A nanobody and its variants against Immunity protein 22

The starting design was a nanobody (VHH) modelled against Immunity protein 22 from Enterobacteriaceae. It sat across a short helix, the loop following it and the neighbouring strands of the target, using all three CDRs and a little framework. Nothing here was measured: the structures and the outcomes are all predictions.

Target sequence: MSRDFSVYLHAAKMPAPPAWRAEIKQQGFACDLDDDFDPLTFSGFLPCPVEEKISGFEYYARELDDDDFAELDGVQPFNYSITFCAGSRPAETMAALAAASCLAKLSGGVLYDFYSGEMILAEHAVEWAKSQTA

Starting nanobody sequence: ELQLVESGGGLVQAGGSLTVSCAASGRTSSILVMAWSRQAPGKERELVAGIDLDGTTKYADTVKGRFTISRDNAKNTLYLQMNSLKPEDTAMYYCAALALPPSPEGGPYRYWGQGTQVTVSG

Backbone model:
Amino acid sequence: MSRDFSVYLHAAKMPAPPAWRAEIKQQGFACDLDDDFDPLTFSGFLPCPVEEKISGFEYYARELDDDDFAELDGVQPFNYSITFCAGSRPAETMAALAAASCLAKLSGGVLYDFYSGEMILAEHAVEWAKSQTA
Amino acid sequence: ELQLVESGGGLVQAGGSLTVSCAASGRTSSILVMAWSRQAPGKERELVAGIDLDGTTKYADTVKGRFTISRDNAKNTLYLQMNSLKPEDTAMYYCAALALPPSPEGGPYRYWGQGTQVTVSG
């Protein structure tokens, strides 16, 4: 069964892919994000090998339109979503969890797990992701 | 599905106080922002106050210092404490929420309650 996650963030807080790759390694995840892409415009399969095996996830970047709350300065917390669609293999799920959680941490955004309907705040994202790999 | 139900409206004298409430039910764990809007007869709906996930609040200039928005996460209830009420605060008060979609294909959705009437006589 596939797992889908989204990270909601401000585009201005999007980390450069090399910094994102480095954070994944710093946090001890066993996957290696391909860092040669534009994180705000890329769509498609994003390689993220796990223990030197082929792995990755489908990646979709989307600008959010939420004009209804624009009247109050700072009420709209995010303007972008990044969706991670992992296949059924554990390595694919682990790659997506690693990438999504580190993105949430670096951007100060929120991670959303569509399977459980759970919203995970940036400061809890990496710990939560590690709890999901059992 | 997310549902919002307001309560606590009524008639109050100018200078008085009133609290309105909004109970949220359904997909409440997906809520990013909650807000109060109001609409007076013959006028456009205006946002009055908002509160985000981490408790950061924003207020319209016309209510700053008089109104306080707050949220009880355990009860999934939004409050608006209105003090020093004026006749121009008379309006239908609507609860609103911005929530994450149920599937990755959508963007955040806006939800509205039915409203609760506040009438300030003076």

Numbering is sequential along each chain, with no antibody scheme applied, and residues are the nanobody's unless assigned to the target. Ala35, framework Leu47 and Leu98 gathered around target Phe69 on the helix. Leu32, Val33 and Lys58 lined the target loop from Asp73 to Phe78, while Ser30, Leu53 and Leu100 covered a strand patch made of target Tyr8, Tyr112 and Met119. Arg110 formed a salt bridge with target Asp68. Each mutant was built on, and compared with, the best design so far, here called the baseline.

1. The first mutant, p.Ser30Tyr + p.Glu105Trp, was a predicted regression from the baseline. In CDR1, Tyr30 lay against target Tyr112 as the serine had. In CDR3, Glu105 had only grazed target Arg62, whereas the tryptophan reached target Tyr60 and Cys85. The added aromatic surface did not pay off, though I could not assign the loss to either substitution alone.

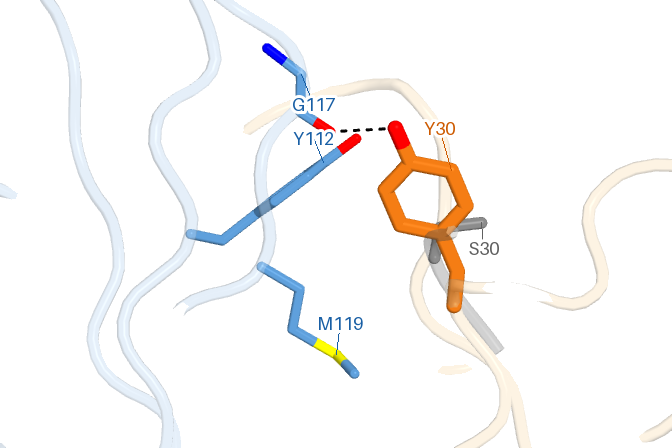
The p.Ser30Tyr site, with the old side chain in gray, the new one in orange, and target Tyr112, Gly117 and Met119 in blue. Dashes in these pictures mark polar contacts in a single prediction; only those that persist from model to model count as bonds in the text.

2. In the model, p.Pro101Leu was probably a wash. This CDR3 proline skimmed target Tyr8, Tyr112 and Phe114, and the leucine stayed just as loosely near the last two. Neither side chain settled against those rings, which may explain the indifference. The proline stayed.

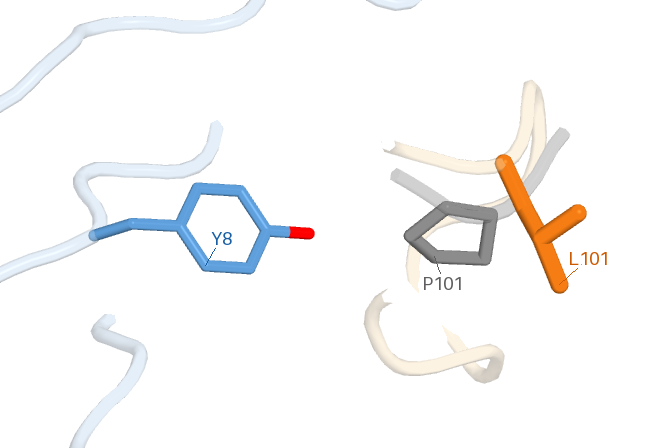
The p.Pro101Leu site beside target Tyr8.

3. Mutant p.Leu98Arg + p.Pro101Ile behaved in the prediction as a severely compromised binder. Leu98 had rested on target Phe69 and Pro101 had made only glancing contacts, but the mutant could not be placed reliably on the target. I suspected the cost of putting a charge into a hydrophobic contact, although the arginine was never tested alone.

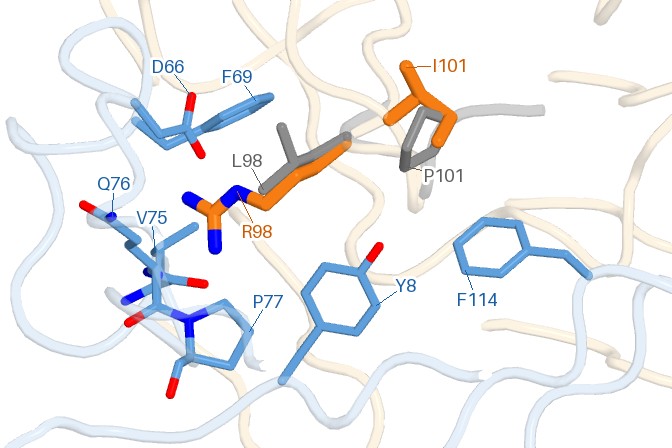
Substitutions p.Leu98Arg + p.Pro101Ile laid onto the baseline pose, with target residues including Tyr8, Phe69 and Phe114.

4. With p.Gly107Ser, predicted binding was essentially unchanged from the baseline. The CDR3 glycine had brushed target Arg62 and Leu64, and the serine made a hydrogen bond to that arginine. Such a bond can largely replace one to water, which may be why it brought no clear benefit.

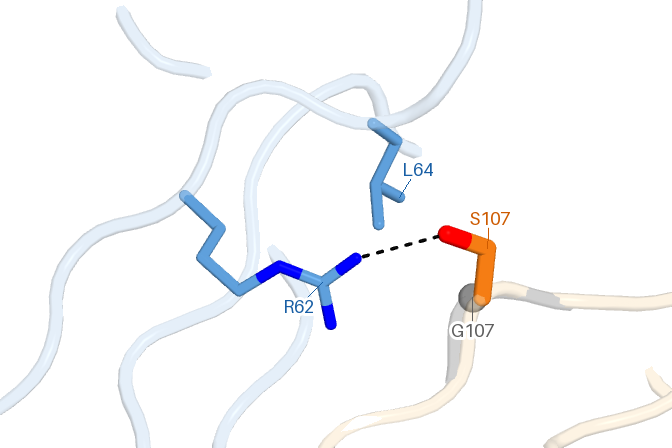
The p.Gly107Ser site with target Arg62 and Leu64.

5. The pair p.Lys58Asn + p.Gly107Ser was computed to be a probable draw. In CDR2, Lys58 had lain along target Asp73, Gly74 and Val75, and the shorter asparagine scarcely reached the last two. Ser107 now hydrogen-bonded to target Asp68, and other CDR3 contacts shifted, with the Gly106 backbone trading target Arg62 for target Tyr8. The gains and losses may have cancelled, and neither substitution was kept.

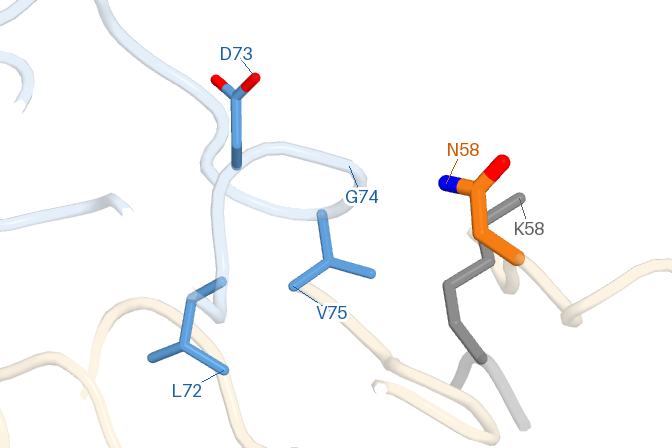
The p.Lys58Asn site along target Leu72, Asp73, Gly74 and Val75.

6. Mutant p.Ser29Val + p.Leu32Ile was modelled as a binder about equivalent to the baseline. In CDR1, Val29 lacked the hydroxyl that had bonded to the backbone of target Gly117, and it made only faint contact there. Ile32 leaned on target Phe78 just as the leucine had. That hydrogen bond therefore looked dispensable, at least in this pairing.

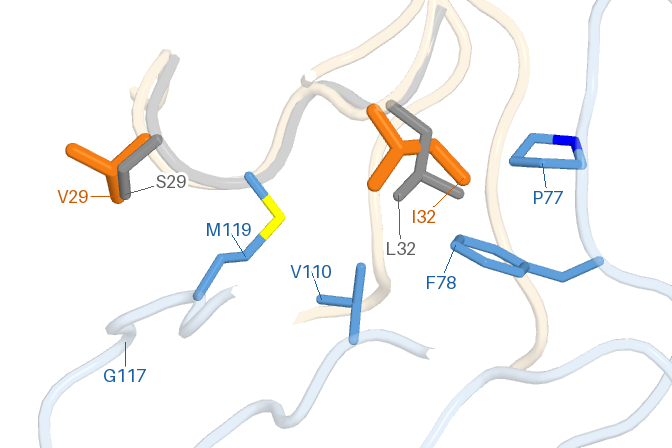
Substitutions p.Ser29Val + p.Leu32Ile with target residues including Phe78, Gly117 and Met119.

7. For p.Val33Ile, the prediction was no real change from the baseline. Both side chains at this CDR1 position sat against target Val75 and Pro77. Isoleucine keeps the beta branch of valine and adds one carbon, which the site seemed to accommodate without reward.

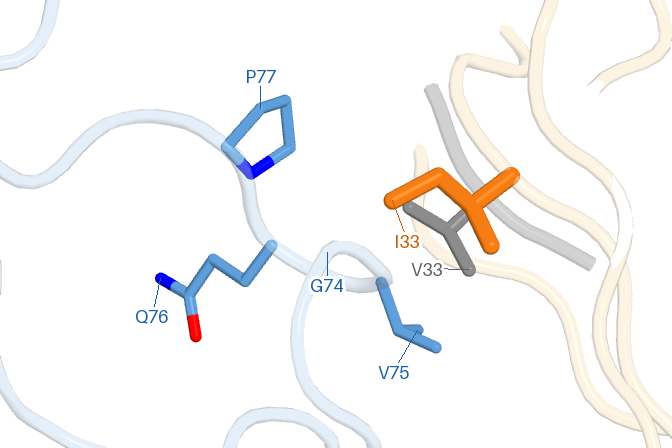
The p.Val33Ile site against target Gly74, Val75, Gln76 and Pro77.

8. Substitution p.Leu98Val came out of the calculation as a probable wash. The smaller valine still met target Phe69, suggesting that aliphatic contact with the ring mattered more than exact side-chain length. The starting design remained the baseline.

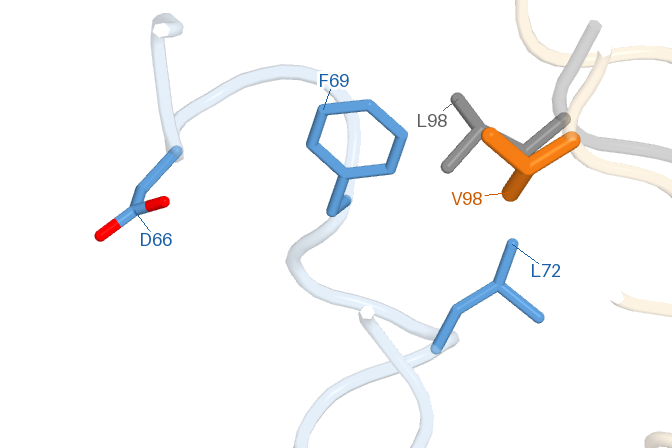
The p.Leu98Val site with target Asp66, Phe69 and Leu72.

9. Mutant p.Ser30Val + p.Pro108Leu behaved in the model as an improved binder. Val30 kept the serine's contact with target Tyr112 but offered the ring a wholly nonpolar surface. In CDR3, Pro108 had rested on target Leu64, while the leucine reached target Tyr8. Both plausibly suited the aromatic strand patch, but their contributions could not be separated. Both were carried into the new baseline.

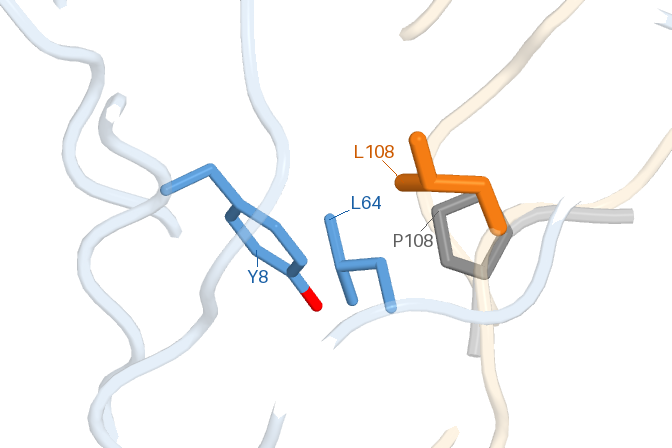
The p.Pro108Leu site with target Tyr8 and Leu64.

10. The next mutant, p.Ser29Met, was a large predicted regression from that baseline. Ser29 by now only grazed target Gly117 and Met119, yet with methionine no trustworthy bound arrangement emerged. Since valine had been tolerated in an earlier pairing, the longer side chain may have been hard to accommodate, but such faint contacts did not explain so large a loss.

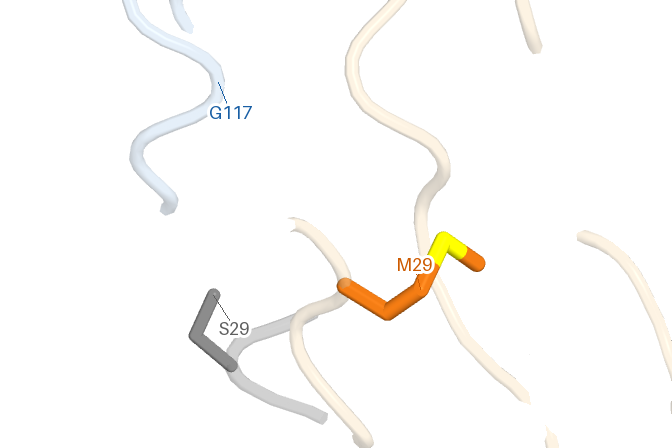
Substitution p.Ser29Met laid onto the baseline pose near target Gly117.

11. In the prediction, p.Asp54Phe was a probable improvement. The CDR2 aspartate had no consistent partner, whereas the phenylalanine lay against target Pro77 and Phe78. Its neighbours joined in, with Asp52 meeting target Pro77 and Leu53 meeting both residues. Proline and phenylalanine rings are good partners for an aromatic side chain, so the gain likely came from covering this nonpolar stretch of loop. Phe54 entered the baseline.

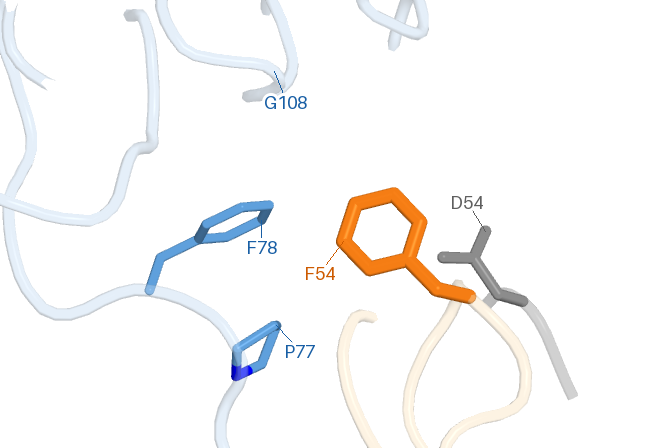
The p.Asp54Phe site with target Pro77, Phe78 and Gly108.

12. Mutant p.Pro102Arg was modelled as a compromised binder. The proline had lightly touched target Tyr112 and Phe114, and the arginine brushed only the latter. Some contacts appeared elsewhere, but hydrogen bonds from Arg27 to target Tyr112 and from Lys58 to the backbone of target Gly74 disappeared. I inferred that the proline might matter more for shaping CDR3 than for direct contact. It was retained.

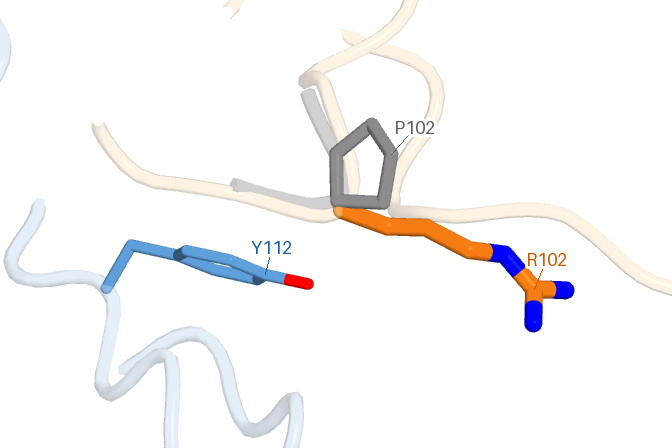
The p.Pro102Arg site near target Tyr112.

13. With p.Val33Phe, predicted binding fell far below the baseline. Val33 had been tucked against target Val75, and the mutant gave no dependable pose from which to read new contacts. A site that accepted isoleucine presumably lacked room for a rigid aromatic ring.

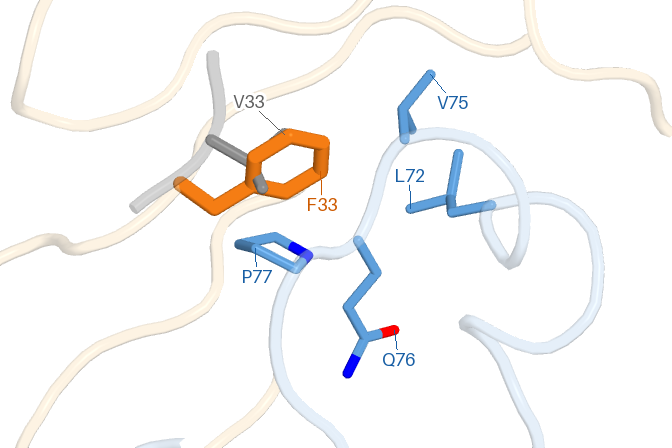
The p.Val33Phe site with target Leu72, Val75, Gln76 and Pro77.

14. Substitution p.Asp52Asn was computed to be a probable improvement. Asp52 in CDR2 had simply rested on target Pro77, while the asparagine hydrogen-bonded to the backbone of target Val75. Its amide is nearly the same size as the carboxylate but is neutral and can donate a hydrogen bond, which likely suited this loop. Val33, Ala35 and Leu47 also gained contact with target Phe69, although Leu108 left that ring and Lys58 and Arg110 lost bonds to the target backbone. Asn52 was carried forward.

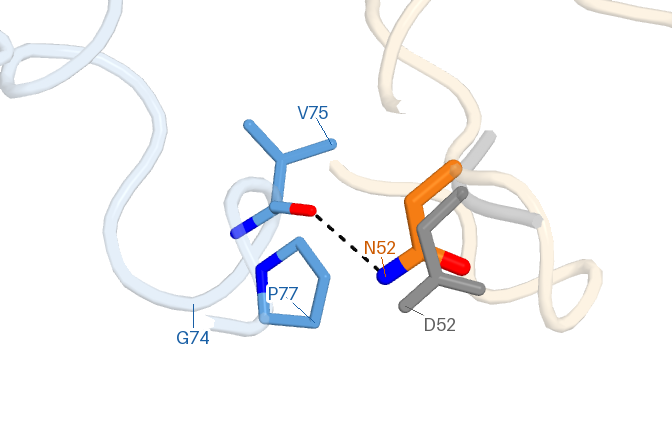
The p.Asp52Asn site with target Gly74, Val75 and Pro77.

15. Mutant p.Asn52Gln behaved in the prediction as a much poorer binder. The glutamine lost the bond to the backbone of target Val75 and lay on target Pro77 instead. Phe54 came off that proline, and the hydrogen bonds from Arg27 to target Tyr112 and from the Leu47 backbone to target Glu71 went too. One extra methylene apparently put the same amide out of register.

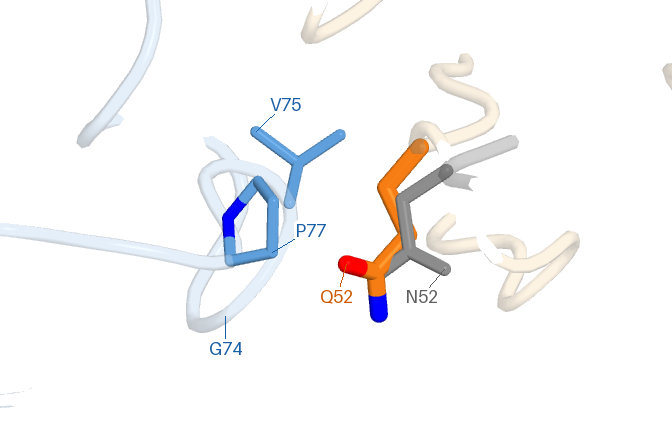
The p.Asn52Gln site with target Gly74, Val75 and Pro77.

16. For p.Val33Leu, the prediction was a steep regression from the baseline. Leucine touched the same target residues as valine: Phe69, Val75 and Gln76. Elsewhere a few contacts formed, but Arg27, Leu100 and Leu108 lost their respective contacts with target Tyr112, Met119 and Tyr8. Given the earlier tolerance of isoleucine, albeit on a different baseline, I suspected that branching farther from the backbone had nudged the whole interface. Valine stayed.

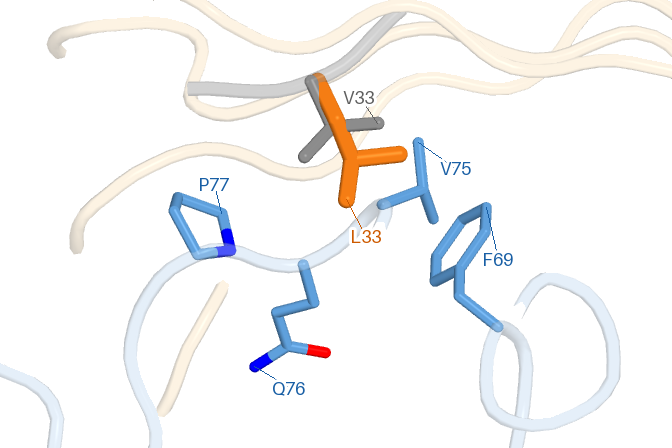
The p.Val33Leu site with target Phe69, Val75, Gln76 and Pro77.

The best design overall was mutant 14, which carried p.Ser30Val + p.Asp52Asn + p.Asp54Phe + p.Pro108Leu relative to the start. It was predicted to bind far better than the starting design, and its interface was modelled with confidence.

Final nanobody sequence: ELQLVESGGGLVQAGGSLTVSCAASGRTSVILVMAWSRQAPGKERELVAGINLFGTTKYADTVKGRFTISRDNAKNTLYLQMNSLKPEDTAMYYCAALALPPSPEGGLYRYWGQGTQVTVSG

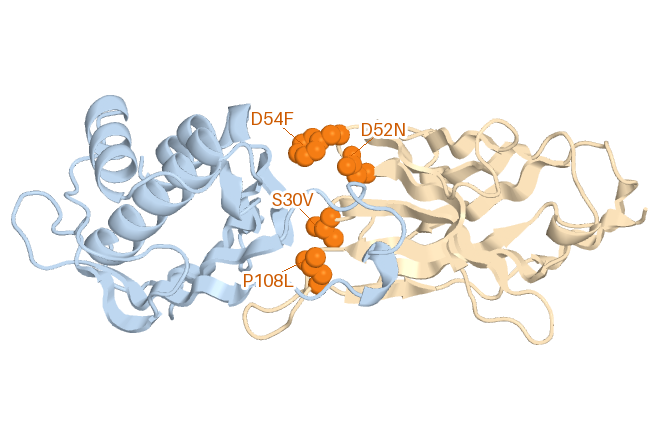
The whole final complex, with the target in pale blue, the nanobody in pale orange and the side chains that differ from the start as orange spheres.

Taken together, the predictions favored close nonpolar packing on three parts of the target. At the helix, target Phe69 was surrounded by Val33, Ala35, Leu47 and Leu98, with valine also acceptable at 98 and Arg110 pairing with target Asp65 and Asp68 nearby. Along the target loop, they favored a compact beta-branched residue at 33, an aromatic ring at 54 against target Pro77 and Phe78, and the short amide of asparagine at 52 to meet the backbone. Over the strands, Leu100 covered target Tyr8, Tyr112 and Met119, joined by Val30 and Leu108, which were favored as a pair.

The predictions argued against leucine or phenylalanine at 33, glutamine at 52, methionine at 29 and arginine in place of Pro102. They also disfavored arginine at 98 combined with isoleucine at 101, and large aromatics at 30 and 105 together. Extra bulk or an extra hydrogen bond was not enough in itself: in these models, the target rewarded side chains whose length, branching and polarity matched the surface in front of them.